# Mutations at the interface between a nanobody and a bacterial recombinase

The binding site on this bacterial recombinase poses a mixed chemical problem. Its largely helical surface sets leucine, methionine and aromatic rings among lysines, glutamines and an aspartate, so a binder must cover nonpolar groups while accommodating the polar ones beside them. The binder here is a nanobody (VHH) of 115 residues. Every structure and binding outcome described is computed, and none is measured.

Target sequence: MAKKPNKATKELYKKAVNFGCVVCKLHMGVYTEPCIHHLTGAGMGKKSDKIIPLCHTHHQGIEGIHHIGTKKWEKKFGSQSDLAQYFLAQD

Starting nanobody sequence: QVQLQESGGGLVQAGGSLRLSCAVSGITLSASPFYWYRQAPGKQRELVAIIAVDGGISYADSAKGRFTISRDNTKNTVYLQMDNLKPEDTAVYYCNAYYGFVSYWGQGTQVTVSS

Computed backbone of the complex, before any changes:
């Protein structure tokens, strides 16, 4: 039986959808419909549940972290952890 | 091209204040997010503050309530006002921007807080 996400996780995902792509918001000041990206990689020693919202372009698309790779992506758009801190601090 | 130059660092007693400046050339301030980072000897560089293109602001937990990021479009300068300084704030402070999705960094300014 699949477990349902808890209330805190549901609220975090709702916040992420309402916030939009963190790259588009931070760098361009615009809302673009996001997907949820779970942070991975070195330096994330406590990376279990951190997320950032990313639009298709920056998530899976031609400039996406899953397309161009973490190191190249972070050089262009900022580190995942800094973007997560920015996203989480916003109301 | 895009250049960032930090200034305003120095030696200050604990409890004191400093204002760091990041003089920006080659872009307008509204065209880029701006970051302050710091790096203490033997430690990894850590984020201090962000100001987004639309003016949204974020602070690291260590900076909240004591530091203020701001920008002045007429002087094309980004600031970090640091109040109630503590010895653990001792570090080289760096200004960072992204333009055209290329990262630009200043050379850093030393802040030393004595007890």

Residues are numbered sequentially along each chain, without an antibody numbering scheme.

In the starting model, the nanobody's CDR1 and CDR2 loops meet target L26 and H27, and CDR2 also reaches K25, Y86 and Q90. CDR3 lies against target H27 and K76 to G78, while framework residues Y37 and L47 touch target D82. Each variant is built on, and compared with, the working design, meaning the best design up to that point.

## Y to W at position 98

Changing Y to W at position 98, in CDR3, is predicted to improve binding greatly. The tyrosine rests against target H27, K76 and G78. Tryptophan keeps these partners and adds K75 and F77, while the backbone of nanobody Y59 gains a hydrogen bond to target Q85. The larger indole probably covers this patch more fully, its flat face suiting both rings and the hydrocarbon stems of lysines. W98 enters the working design.

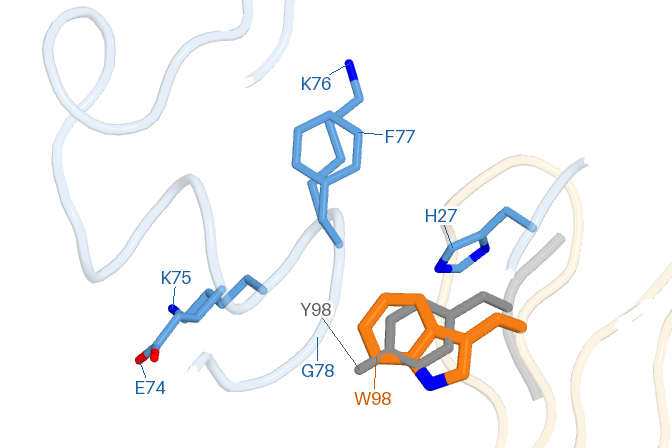
Y to W at position 98 beside target H27 and E74 to G78, with the old side chain gray, the new one orange and target residues blue. Here and below, any dashes link polar atoms that lie close in one sampled model; the discussion ignores those that don't recur across predictions.

## F to L at position 101

The variant with F to L at position 101, also in CDR3, is predicted to bind much worse. In the working design, the phenylalanine touches target H27, M28, K76 and F77. Leucine is hydrophobic too, but the complex no longer takes a reliable arrangement, so the loss cannot be traced to a particular contact. F101 stays.

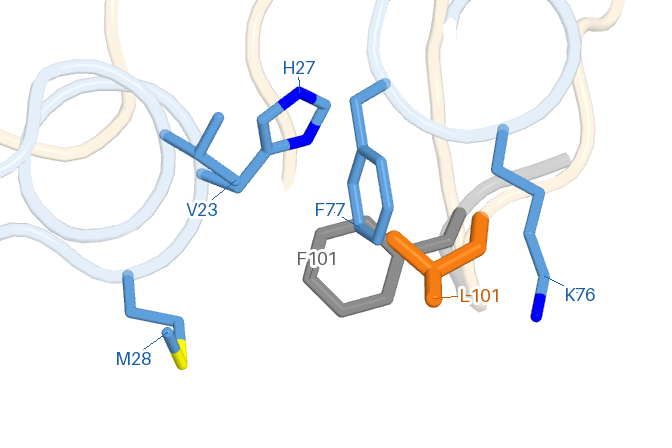
F to L at position 101, with target V23, H27, M28, K76 and F77.

## I to N at position 50

Replacing I with N at position 50, in CDR2, is predicted to impair binding severely. The isoleucine lies against target Y86, whereas the variant's placement on the target is uncertain. A polar amide is plausibly a poor substitute for a hydrocarbon fitted to that ring. I50 is kept.

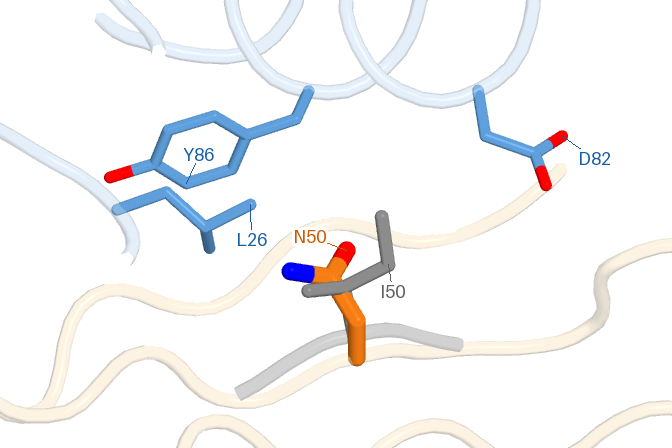
I to N at position 50, laid onto the working design's pose, with target L26, D82 and Y86.

## D to V at position 54

With D to V at position 54, in CDR2, predicted binding is essentially unchanged. The aspartate's salt bridge to target K25 gives way to a contact between valine and target G29. The charge pair may be worth little, or the new contact may offset its loss. The working design keeps D54.

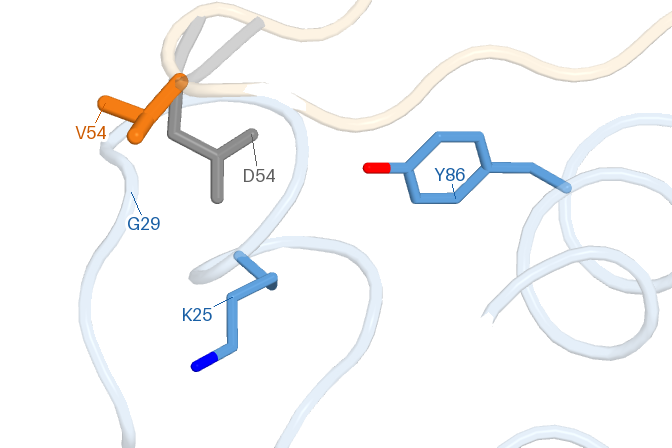
D to V at position 54, with target K25, G29 and Y86.

## V to A at position 53

Shortening V to A at position 53, in CDR2, is predicted to impair binding sharply. The backbone hydrogen bond to the main chain of target L26 survives, as does contact with H27, and nanobody D54 now touches target G29. Packing against L26 disappears, however, which suggests that valine's methyl groups provide an important nonpolar fit. V53 remains.

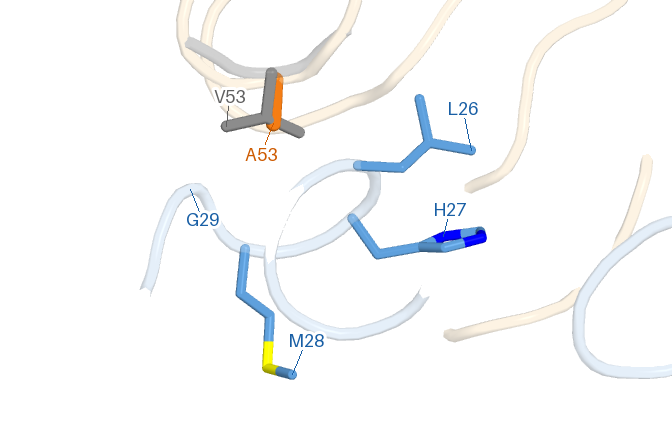
V to A at position 53, with target L26, H27, M28 and G29.

## I to F at position 50

The mutation I to F at position 50 gives a variant predicted to bind far worse. No dependable model of the complex emerges. Phenylalanine preserves hydrophobicity, so together with the asparagine result this suggests that isoleucine's size and shape also matter next to target Y86. The mutation is dropped.

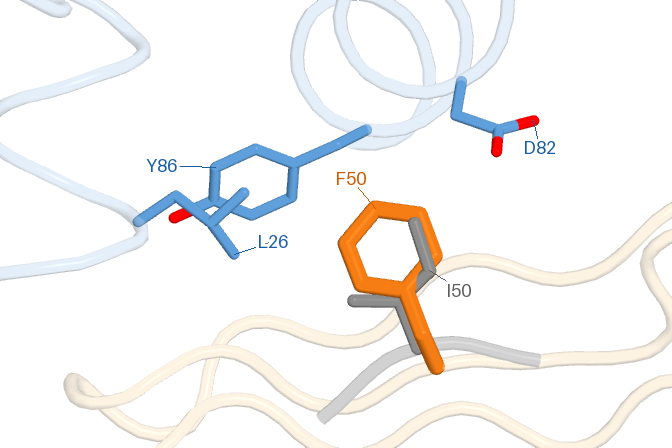
I to F at position 50, with target L26, D82 and Y86.

## I to Q at position 57

Substituting I to Q at position 57, in CDR2, is predicted to impair binding. The backbone of I57 forms a hydrogen bond with target Q90, but the glutamine only grazes that residue. Because the lost bond involves the main chain, isoleucine may help indirectly by holding this segment in position. I57 is retained.

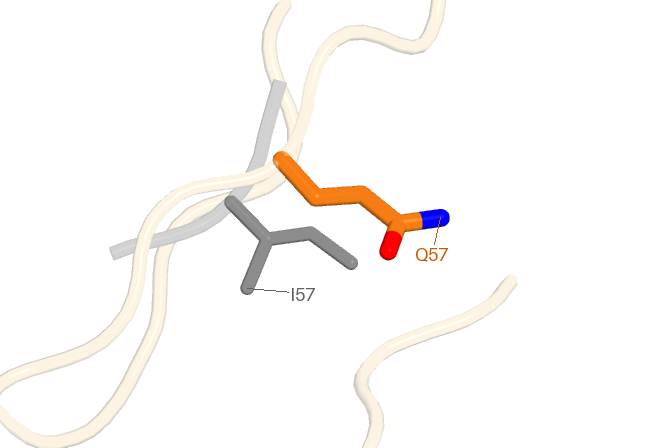
I to Q at position 57, with no target residue close enough to be drawn.

## F to T at position 101

For F to T at position 101, the prediction is binding about equal to that of the working design. Threonine still touches target K76 and F77 but loses H27 and M28. An aromatic ring is therefore not essential, although the contacts do not explain why threonine is tolerated and leucine is not. F101 stays in place.

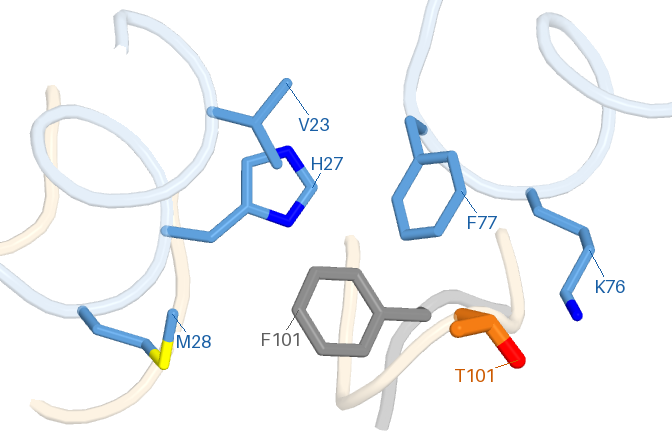
F to T at position 101, with target V23, H27, M28, K76 and F77.

## V to Q at position 53

A variant carrying V to Q at position 53 is predicted to bind worse. Glutamine retains the backbone bond to target L26 and the H27 contact, reaches M28, and forms a hydrogen bond to the G29 backbone. Nanobody D54 also meets G29. Like alanine, though, glutamine gives up packing on L26, and the additions apparently compensate only in part. Valine is kept.

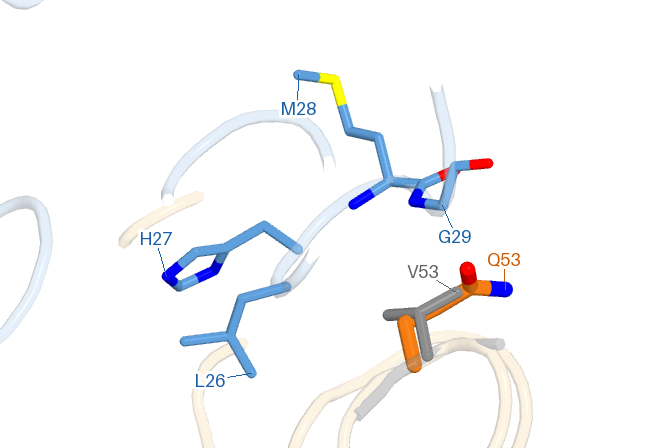
V to Q at position 53, with target L26, H27, M28 and G29.

## G to S at position 56

Introducing G to S at position 56, in CDR2, leaves predicted binding much as it was. Glycine only brushes target Y86 and Q90, while serine forms a hydrogen bond with Y86. That bond may simply replace one to water, bringing little net gain. G56 is left in place.

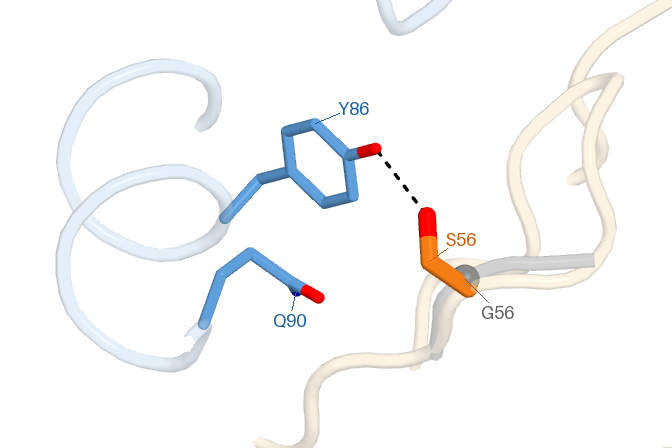
G to S at position 56, with target Y86 and Q90.

## D to F at position 54

Exchanging D for F at position 54 is predicted to impair binding heavily. Phenylalanine loses the salt bridge to target K25 and lies against G29. Valine makes the same trade without penalty, so the bulk of the ring is a likelier cause than the missing charge. The variant is set aside.

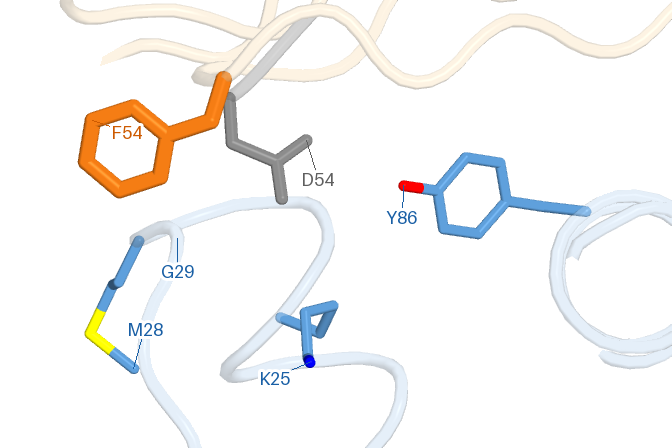
D to F at position 54, with target K25, M28, G29 and Y86.

## F to I at position 101

With F to I at position 101, the nanobody is predicted to bind much worse. Isoleucine touches only target K76, losing H27, M28 and F77. Both tolerated residues, phenylalanine and threonine, reach F77, so that contact may matter, though it is unclear why isoleucine misses it. F101 is retained.

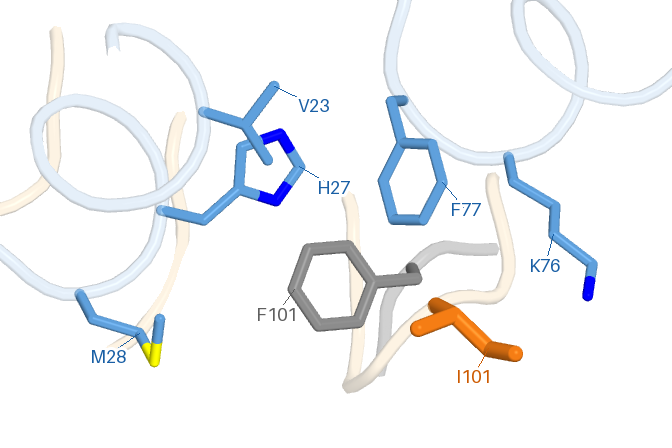
F to I at position 101, with target V23, H27, M28, K76 and F77.

## P to A at position 33

The change from P to A at position 33, in CDR1, has no appreciable effect on predicted binding. Proline touches target L26 and H27, whereas alanine touches only L26, and nanobody F101 loses contact with target K76. The lost contacts appear dispensable while L26 stays covered. The working design keeps P33.

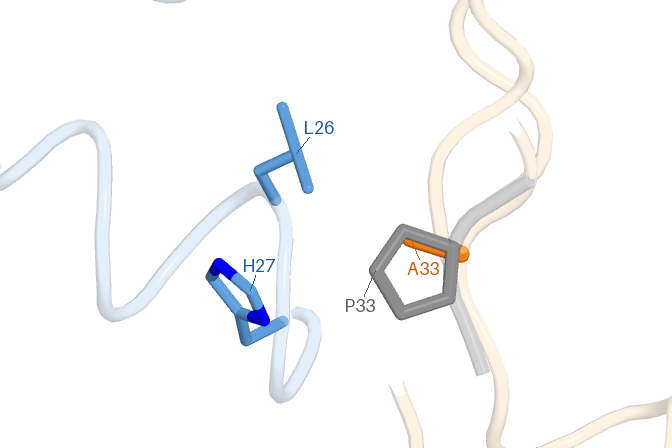
P to A at position 33, with target L26 and H27.

## A to M at position 52

Mutating A to M at position 52, in CDR2, is predicted to impair binding greatly. Alanine's methyl group touches both target L26 and Y86, while the methionine variant has no well-defined docking arrangement. The longer side chain probably cannot fit between them. A52 stays.

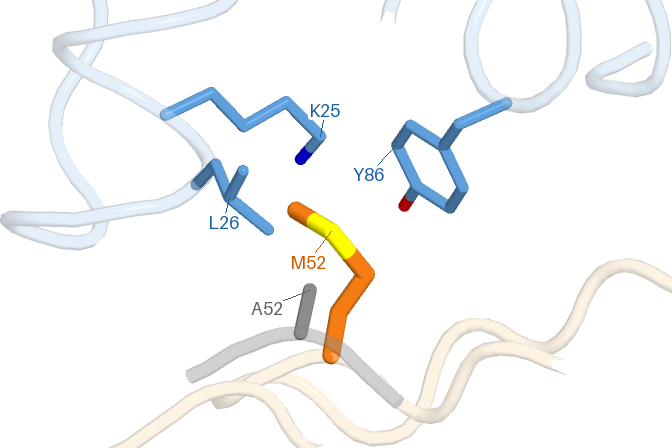
A to M at position 52, with target K25, L26 and Y86.

## A to S at position 52

The variant with A to S at position 52 is predicted to bind far worse. Serine keeps both contacts and adds a hydrogen bond to target Y86, so no lost contact accounts for the result. Stripping water from a hydroxyl in this snug, largely nonpolar space may cost more than the bond returns. Alanine remains.

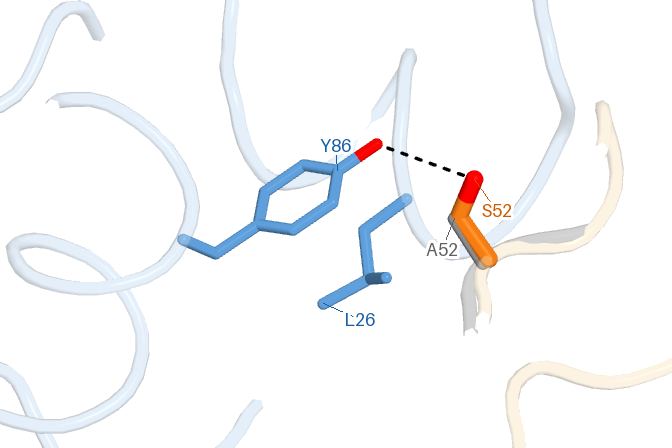
A to S at position 52, with target L26 and Y86.

## D to G at position 54

After D to G at position 54, the nanobody is predicted to bind about as well as before. Glycine makes no salt bridge and scarcely reaches target G29. With little to offset the loss, the pairing with target K25 appears to contribute little. The mutation is not adopted.

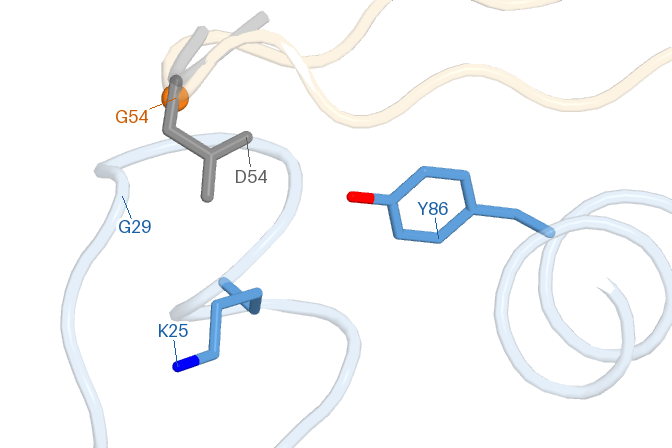
D to G at position 54, with target K25, G29 and Y86.

## A to Y at position 52

Going from A to Y at position 52 is predicted to impair binding severely. The variant cannot be placed on the target with confidence. Tyrosine can stack with other rings, but the space between target L26 and Y86 seems too small for it. A52 is kept.

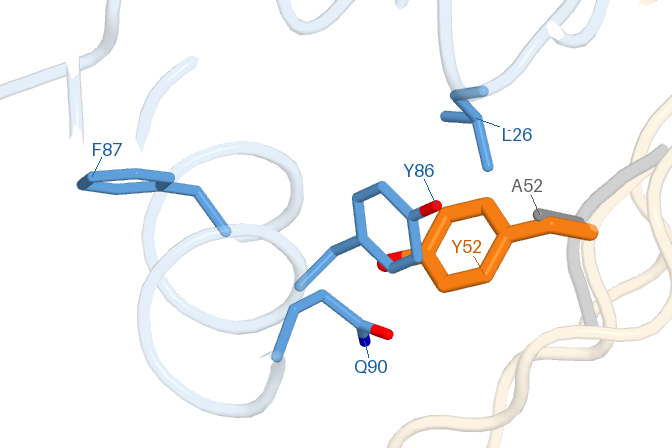
A to Y at position 52, laid onto the working design's pose, with target L26, Y86, F87 and Q90.

## A to E at position 52

With A to E at position 52, the variant is predicted to bind much worse. Its binding geometry is unresolved. Glutamate would bring both bulk and charge between target L26 and Y86, and the other substitutions suggest that neither size nor polarity is welcome there. The variant is discarded.

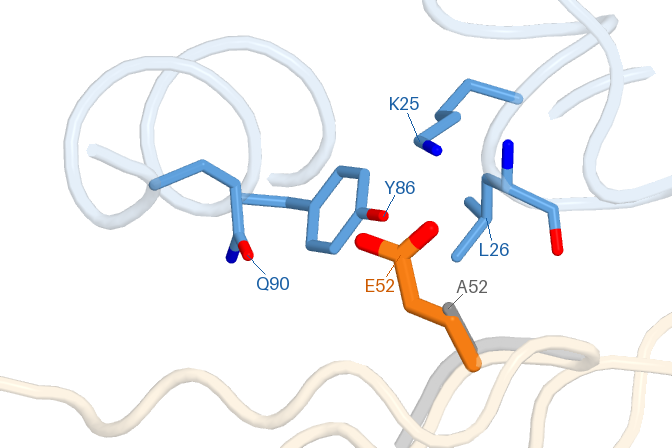
A to E at position 52, laid onto the working design's pose, with target K25, L26, Y86 and Q90.

## S to A at position 58

Changing S to A at position 58, in CDR2, is predicted to improve binding. Both residues rest against target Y86, so the contacts alone do not explain the gain. Serine makes no hydrogen bond to the target here, and removing its hydroxyl may make the site easier to bury. A58 joins the working design.

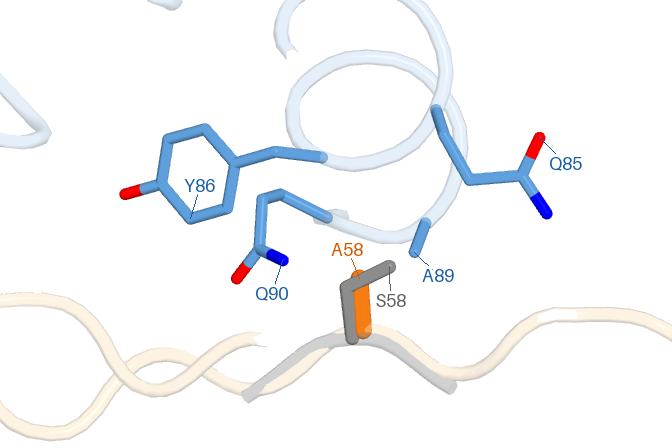
S to A at position 58, with target Q85, Y86, A89 and Q90.

## The resulting design and the target's preferences

The best design combines Y to W at position 98 with S to A at position 58. It has a confidently modelled interface and is predicted to bind far better than the starting nanobody.

Final nanobody sequence: QVQLQESGGGLVQAGGSLRLSCAVSGITLSASPFYWYRQAPGKQRELVAIIAVDGGIAYADSAKGRFTISRDNTKNTVYLQMDNLKPEDTAVYYCNAWYGFVSYWGQGTQVTVSS

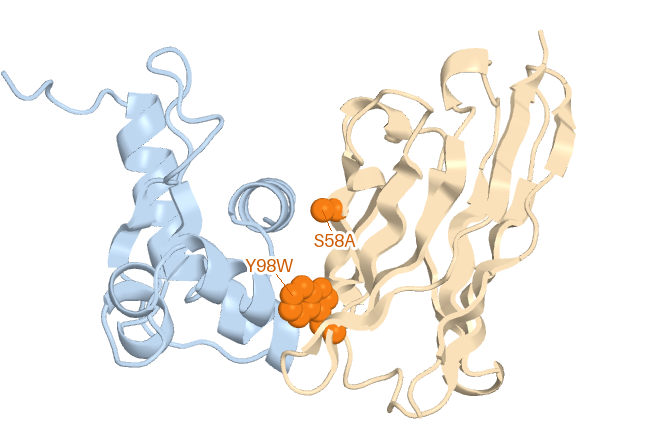
The whole final complex, with the target pale blue, the nanobody pale orange and the mutated side chains W98 and A58 as orange spheres.

The predictions favor closely fitted nonpolar side chains in CDR2: I50 and A58 against target Y86, the small A52 between L26 and Y86, and V53 against L26 and H27. They also favor I57, whose backbone bonds to target Q90. In CDR3, they favor the broad ring of W98 across target H27 and K75 to G78, with F or T at position 101 touching F77. Nanobody positions 33, 54 and 56 tolerate some modest substitutions, and the framework contacts remain untested.

The changes to avoid, by these predictions, are larger or polar residues at position 52, N or F at 50, loss of L26 packing at 53, a bulky ring at 54, and L or I at 101. Throughout, the modelled interface appears to reward fit more than added hydrogen bonds or the salt bridge to target K25.